# Mutational analysis of a nanobody designed against CheD 3

The target is the probable chemoreceptor glutamine deamidase CheD 3 of *Geobacter sulfurreducens*: MSRIVSVGISEFKIASAPTILMTYGLGSCVGIALHDPVALTGGLAHTLLPAPVRGMDSMVKSAKFTCWAVDLMVEELIKCGCVAERLVAKLAGGATMFEPQHRTTHSGIGERNVTAAKEALERRGIPLVASDTGDDYGRSLEFNTVTGVITVRALQRPIKRM

The starting binder is a nanobody (VHH) of 126 residues: EVQLVESGGGVVQPGGSLRLSCAASGFTFSSTNMYWYRQAAGIERELIASIFTDGSTYYVDSVKGRFTISRDNSENTMYLQMNSLRAEDTGLYYCAKRPRGFVVGAGSSIDDRFVWGQGTLVTVSS

Structure prediction before any mutation:
């Protein structure tokens, strides 16, 4: 029986089969899924910003920042018995979004989150095997730890499985 | 009830050998990935070797070439052959399996990520 567990903004969770990890609200944020298909274990991070600015938040690393999220998940996956060289990644999110009531421009943040994720994966030698990023709409993401498949949903768009 | 019972620990001179066993029950052993961890005093348990259902194995660098993990699915038993033992190999050795459907977040203890045996003590006296 599969359990569905949500991953909130600025956090990550590690889970083993048969758990399904899910996250909502991927606007300019990215969801990063890592999977070891032999250990049947993976992680899902829902990041917020590409990198920290100088300040106090750099003292404690968290999945709030895309540039750190991959490293944090890899460390926890290894502790869970995964083999780093088997990990594969899938990525979703990074849209350009606007909120008229509280106008702030997020142009560039979505793209920078996607770039930060790709760079972090490359530094770790983790292949990015599927992505659904950019554009101008929000997404939700399910990650099945049994199969490694992510399911991406967006309002009035076809479901994408990859 | 899942049970994991380690045996084979003892006191050994540097350069010596020991063979640890983990007797398993209460689950389908042949379809379960299995792990050896060790714990030195005051340190969190650390992975040392893994054996997966596809027959592949994994070793941390500090034991690679000296330790060999194996399994006998007909006896529901996992083994760790430890050769060329060193003082830094001293510690409690645990066998472990992944609990089905576990979920953990950042900073969770390794103790919460596995089902553990009681441990068997290995002392390498210098």
């Amino acid at each position: 029986m599969s359990r569905i567990v949500s991953v909130g903004i600025s956090e990550f969770k590690i889970a083993s089969a048969p758990t399904i990890l899910m996250t909502y609200g991927l606007g300019s944020c990215v969801g990063i899924a890592l999977h070891d298909p032999v250990a049947l274990t993976g992680g899902l991070a829902h990041t917020l910003l590409p990198a920290p600015v100088r300040g106090m938040d750099s003292m404690v690393k968290s999945a709030k920042f895309t540039c750190w999220a991959v490293d944090l998940m890899v460390e926890e996956l290894i502790k869970c018995g995964c083999v780093a060289e088997r990990l594969v990644a899938k990525l979703a999110g990074g849209a350009t979004m606007f909120e008229p009531q509280h106008r702030t421009t997020h142009s560039g943040i979505g793209e920078r989150n996607v770039t930060a994720a790709k760079e972090a994966l490359e530094r770790r030698g983790i292949p990015l095997v599927a992505s659904d990023t950019g554009d101008d709409y929000g997404r939700s993401l399910e990650f099945n730890t049994v199969t490694g498949v992510i399911t991406v949903r967006a309002l009035q768009r076809p479901i994408k499985r990859m | 009830e899942v049970q994991l019972v380690e045996s084979g620990g003892g006191v050994v001179q540097p350069g010596g050998s020991l063979r640890l066993s983990c007797a398993a029950s209460g689950f389908t052993f042949s379809s379960t990935n299995m792990y050896w961890y060790r714990q030195a005093a005051g340190i969190e348990r650390e992975l040392i070797a893994s054996i997966f259902t596809d027959g592949s194995t994994y070793y941390v660098d500090s034991v690679k070439g000296r330790f060999t993990i194996s399994r006998d699915n007909s006896e529901n038993t996992m083994y760790l052959q430890m050769n060329s033992l060193r003082a830094e190999d001293t510690g409690l050795y645990y066998c472990a399996k992944r609990p089905r459907g576990f979920v953990v977040g950042a900073g969770s203890s390794i103790d919460d990520r596995f089902v553990w045996g009681q441990g068997t003590l290995v002392t390498v006296s210098s």

Residues are numbered sequentially along each chain, not by an antibody scheme. All structures and binding effects described here are computed rather than measured.

The site comprises a target strand from Phe12 to Ser16, a helix ending at Lys79 and Cys80, and loops bearing Val38, Ala39, Gly81 and Val83. The binder's CDR3 follows the strand through backbone hydrogen bonds and sets several side chains against the helix, while CDR1 and CDR2 meet the loops. Each candidate is made from, and compared with, the best design so far, termed the working design.

## S56W

S56W is predicted to be strongly affinity-lowering and is set aside. Ser56, in CDR2, only grazes the target's Val38 and Arg86, and with tryptophan there the binder has no reliable placement. The indole may be too bulky for this edge of the interface, although no trustworthy structure is available to show it.

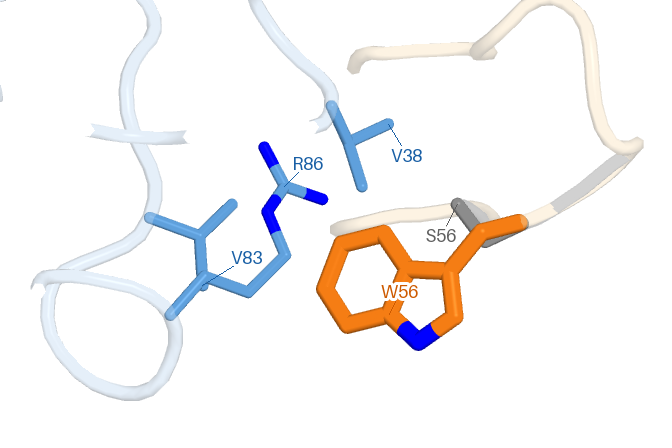
S56W beside target Val38, Val83 and Arg86, with the old side chain in gray, the new one in orange and target residues in blue. These views use one predicted model apiece and draw its polar contacts as dashes; the text follows the consensus of the predictions, so the two can differ.

## D54L

With D54L, predicted affinity is far lower than that of the working design. Asp54 of CDR2 makes only marginal contact with target Val38, yet the leucine variant yields no dependable complex. So slight a contact does not explain the loss; the aspartate may instead help to shape its own loop.

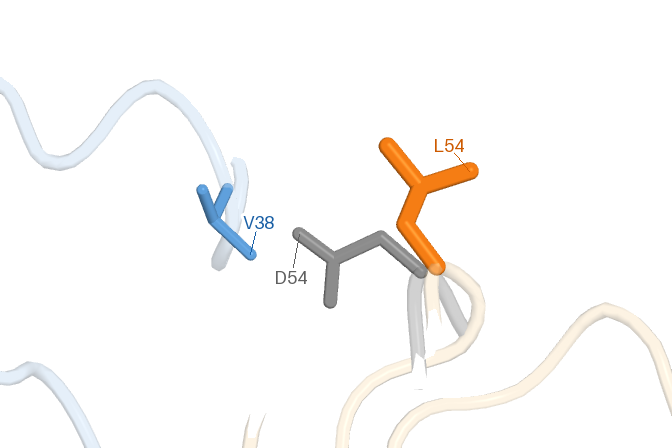
D54L shown with Val38 of the target.

## F52Q and D54I

If F52Q and D54I are introduced together, the target is expected to find the binder a much looser partner. In the working design, CDR2's Phe52 rests on target Val38, Ala39, Val83 and Arg86, while Asp54 skims Val38. The double mutant cannot be placed with confidence. Glutamine would plausibly cover this largely nonpolar patch poorly, but the two mutations cannot be judged separately.

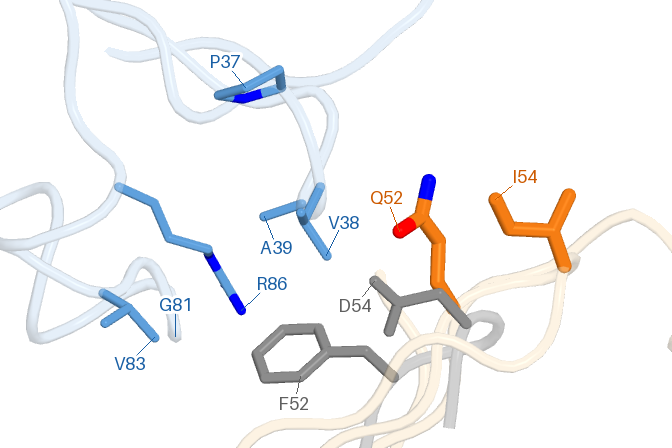
F52Q and D54I with target residues including Val38, Ala39, Val83 and Arg86.

## F102H

Against the working design, F102H is predicted to give a far poorer binder. The ring of Phe102, in CDR3, lies against target Ile14, Ser16 and Cys80, and its backbone hydrogen-bonds to Ser16. With histidine, the binding mode becomes uncertain. A polar ring may be costly to bury between strand and helix. The starting sequence remains the working design.

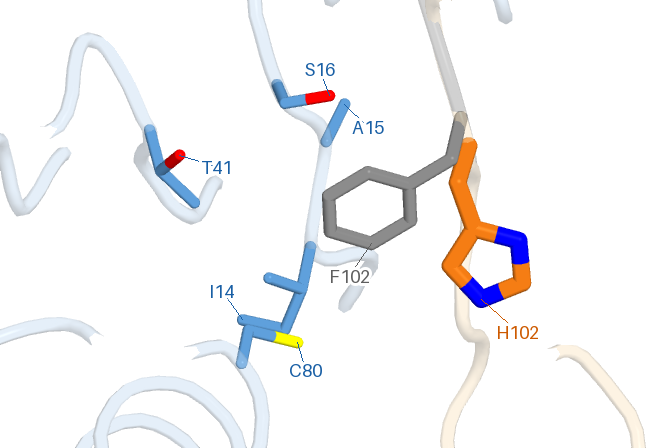
F102H among target Ile14, Ala15, Ser16, Thr41 and Cys80.

## R98K

R98K is modelled as affinity-enhancing and enters the working design. Arg98 of CDR3 leans on target Ser16 and Cys80 and donates a hydrogen bond to the Cys80 backbone. Lysine gives up the Ser16 contact, keeps the interactions with Cys80 and adds a hydrogen bond to target Thr41. The shorter side chain appears to put its donor group where both polar partners are within reach.

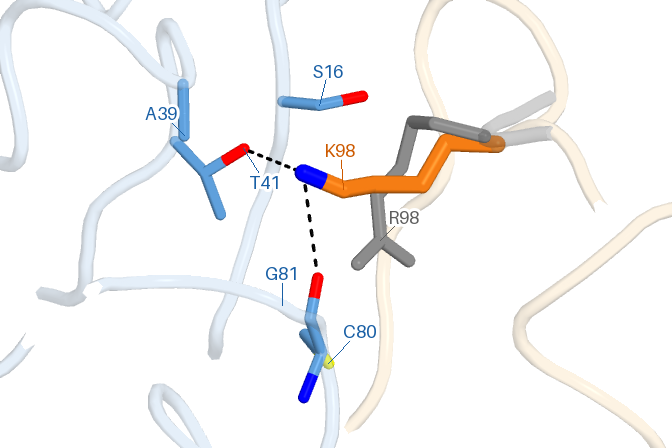
R98K with target Ser16, Ala39, Thr41, Cys80 and Gly81.

## K98I

For K98I, computed affinity falls far below that of the working design, so lysine stays. Isoleucine cannot supply the side-chain hydrogen bonds that Lys98 makes to target Thr41 and the Cys80 backbone, and no credible bound arrangement emerges. This suggests that the position needs reach and a polar tip, both absent from a branched hydrocarbon.

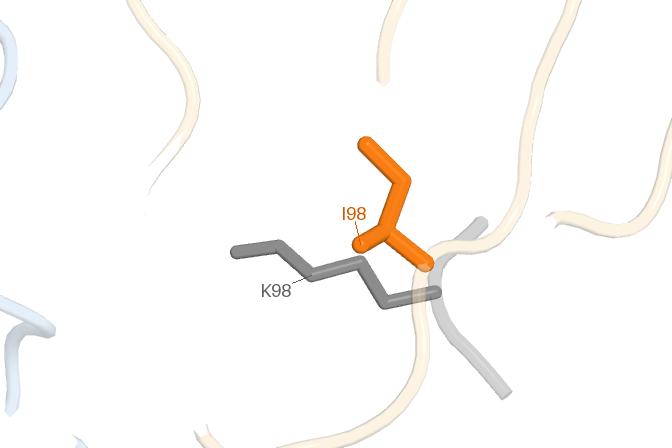
K98I, with the previous binder superimposed on the new pose and no target residue near enough to draw.

## F102V

If F102V is built into the working design, a much looser partner is predicted, and the candidate is dropped. Phe102 here spans target Ile14, Ser16 and Cys80, whereas the valine variant has no well-defined position on the target. In this background, valine is probably too small to replace the ring as a bridge from strand to helix.

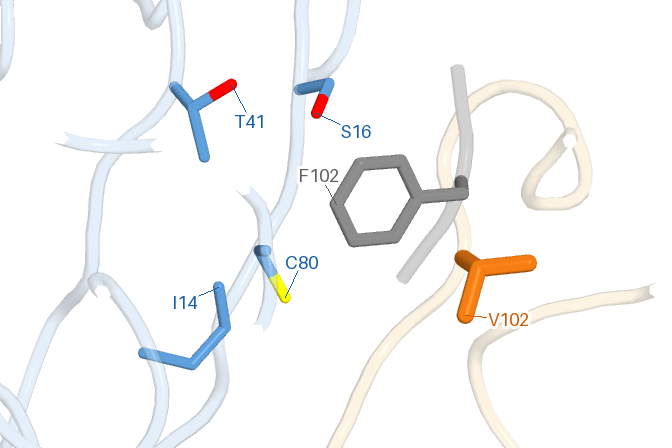
F102V beside target Ile14, Ser16, Thr41 and Cys80.

## D111L and D112S

Against the working design, D111L with D112S is predicted to make a better binder, and both mutations are carried forward. Neither CDR3 aspartate holds a persistent contact with the target. Afterwards, Leu111 just brushes target Lys79, and Ser112 remains unengaged.

The neighbouring contacts change more. Binder Ile110 moves from target Lys79 to Ile14 and Cys80, binder Phe102 leaves Cys80, and binder Arg113 loses its hydrogen bond to the backbone of target Glu76. Removing adjacent negative charges may let the loop settle differently against the helix, but this comparison cannot assign the gain to either mutation.

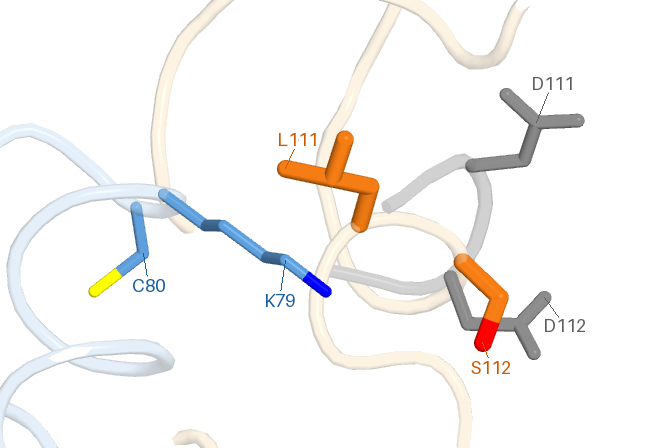
D111L and D112S with target Lys79 and Cys80.

## F102V after D111L and D112S

In this background F102V is predicted to be affinity-enhancing, and it joins the working design. Valine gives up the ring's packing against target Ile14 and Ser16 but retains the backbone hydrogen bonds to Ser16. Binder Leu111 now settles on target Cys80, and binder Lys98 on Ser16. The binder also loses the Ile110 contact with target Ile14 and the Gly101 hydrogen bond to target Thr19.

The same mutation thus has opposite predicted effects in backgrounds that differ only at positions 111 and 112. A reasonable inference is that the ring becomes dispensable once Ile110 and Leu111 can cover the target's Cys80.

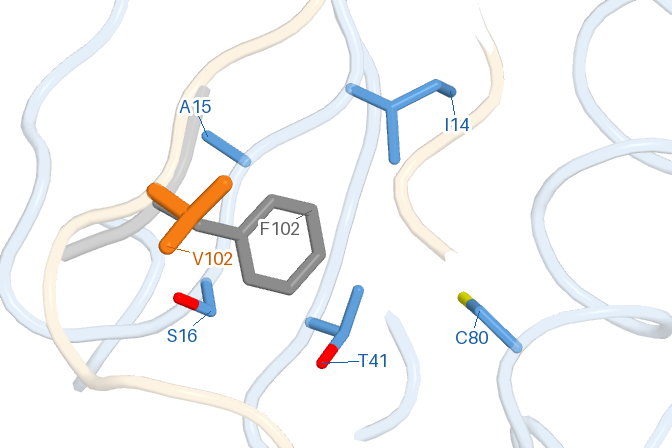
F102V among target Ile14, Ala15, Ser16, Thr41 and Cys80.

## L111K

With L111K, predicted affinity is far lower, and leucine is retained. Leu111 sits against target Cys80, whereas lysine only glances off target Lys79. The binder's Gly101 and Ala106 gain backbone hydrogen bonds to target Thr19 and Phe12, respectively, but its Asn33 loses the bond to the Val38 backbone and its Lys98 leaves Ser16. Lost nonpolar contact probably contributes, perhaps with repulsion from Lys79.

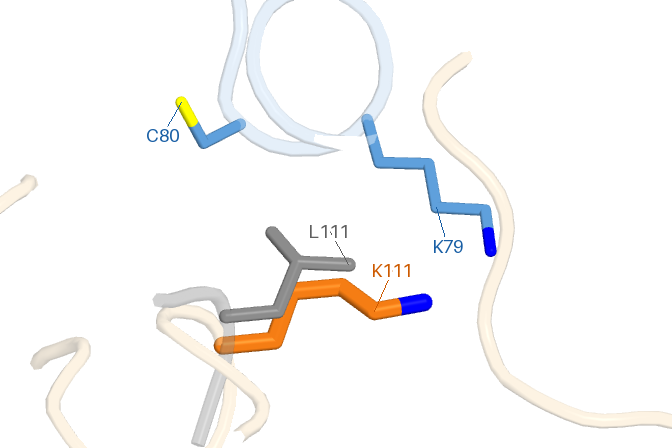
L111K beside target Lys79 and Cys80.

## L111D

If L111D restores the original aspartate, the binder is expected to be a far looser partner, so the working design stands. Leucine's contact with target Cys80 disappears, aspartate finds no lasting replacement, and the binder shifts. Its Asn33 switches from the backbone of target Val38 to that of Ala39, and framework Tyr37 loses its bond to the backbone of target Lys79. New hydrogen bonds to target Ser16 and Arg3 apparently do not compensate.

Because Ser112 is still present, this candidate isolates the value of Leu111 in the current background. Both charges fare badly, which points to a need for a nonpolar side chain.

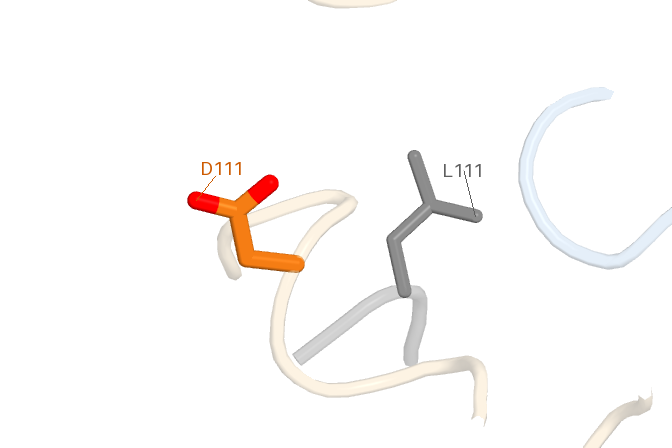
L111D, with the previous binder overlaid on the new pose and no target residue close enough to be shown.

## K98Q

Against the working design, K98Q is predicted to leave binding about unchanged, and lysine is kept. Glutamine preserves the hydrogen bond to target Thr41 and bonds to the backbone of Ala39 in place of Cys80. Lysine's packing against Ser16 and Cys80 is lost, as is that of binder Leu111 against Cys80. Positive charge therefore seems unnecessary: what lysine and glutamine share, and arginine and isoleucine do not provide, is the bond to Thr41.

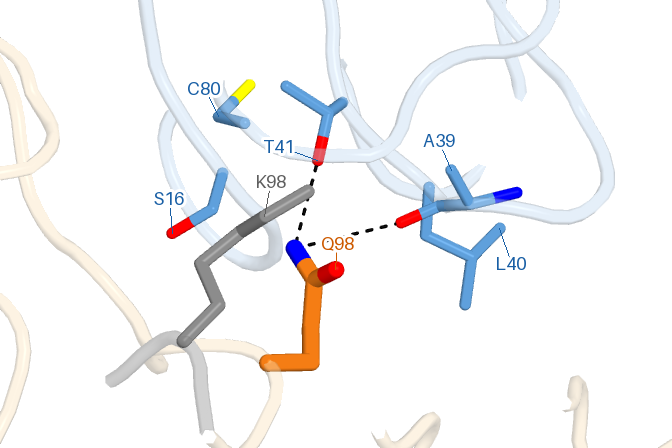
K98Q with target Ser16, Ala39, Leu40, Thr41 and Cys80.

## F52W

F52W is computed to be strongly affinity-lowering and is not adopted. Tryptophan still covers target Val38, Val83 and Arg86 but loses Ala39. Elsewhere the binder gains packing through Val104 and Ile110, while losing the Asn33 bond to target Val38 and the contacts of Lys98 and Arg100 with target Ser16 and Pro18. The larger ring seems to fit the patch less well, disturbing the seating of CDR1 and CDR3.

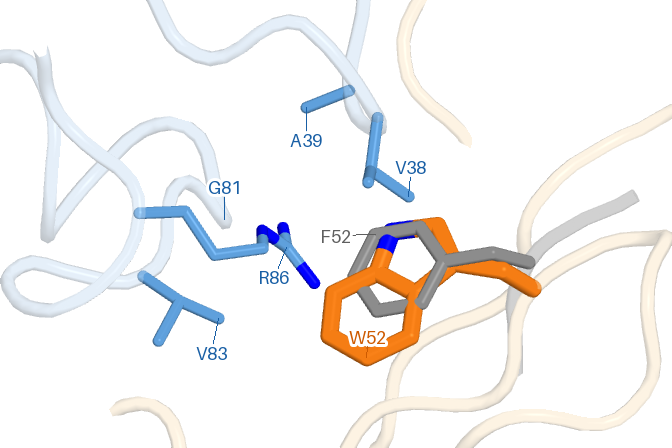
F52W against target Val38, Ala39, Gly81, Val83 and Arg86.

## Y35L

For Y35L, modelled affinity is far lower than that of the working design, and tyrosine is retained. Tyr35 of CDR1 lies on target Gly81, whereas leucine scarcely reaches Cys80 and Gly81. Binder Lys98 loses its packing against target Ser16 and Cys80, and the backbone hydrogen bonds of CDR3 rearrange. Glycine leaves the main chain exposed, and a flat ring probably covers that surface better than a shorter, branched side chain.

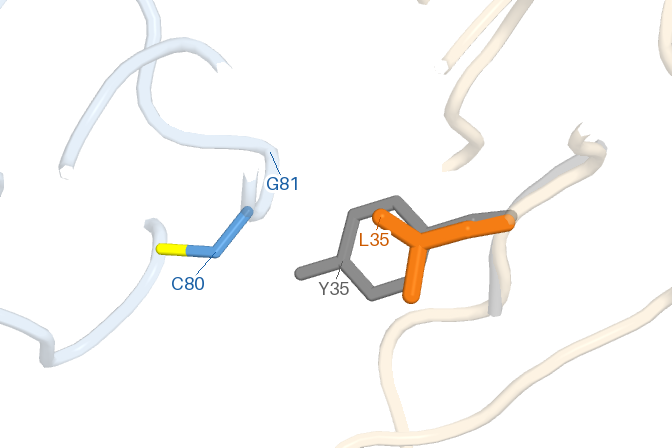
Y35L beside target Cys80 and Gly81.

## The final design: R98K, F102V, D111L and D112S

The best design overall, with a confidently modelled interface and far better predicted binding than the start, is: EVQLVESGGGVVQPGGSLRLSCAASGFTFSSTNMYWYRQAAGIERELIASIFTDGSTYYVDSVKGRFTISRDNSENTMYLQMNSLRAEDTGLYYCAKKPRGVVVGAGSSILSRFVWGQGTLVTVSS

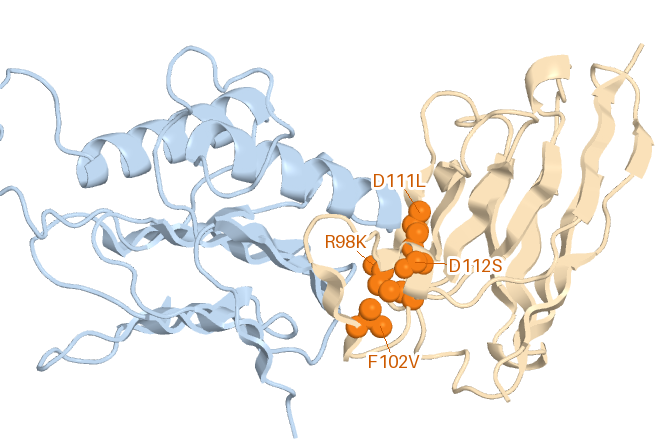
The final complex, with the target in pale blue, the binder in pale orange and the side chains that differ from the start as orange spheres.

## What CheD 3 asks of a binder

The predictions favor a CDR3 whose backbone, from Pro99 to Val104, hydrogen-bonds along target Ile14 to Ala17, with Val103 and Ala106 adding nonpolar contact. The target's Cys80 is best covered by hydrophobic side chains, here the binder's Ile110, Leu111 and Phe114. Valine is preferred at binder position 102 only with Leu111 and Ser112 in place; with the original aspartates, phenylalanine is favored. Position 98 suits a flexible hydrogen-bond donor that reaches target Thr41, either lysine or glutamine.

At the target's loops, the predictions favor keeping the binder's Tyr35 over Gly81 and its Phe52 on the patch around Val38 and Val83. Binder Asn33, Tyr37 and Tyr58 also hold contacts in the final model, though they are untested by mutation. The changes to avoid are a charge at 111, isoleucine at 98, histidine at 102, leucine at 35, a larger ring at 52, and bulky hydrophobic replacements for the peripheral Asp54 and Ser56.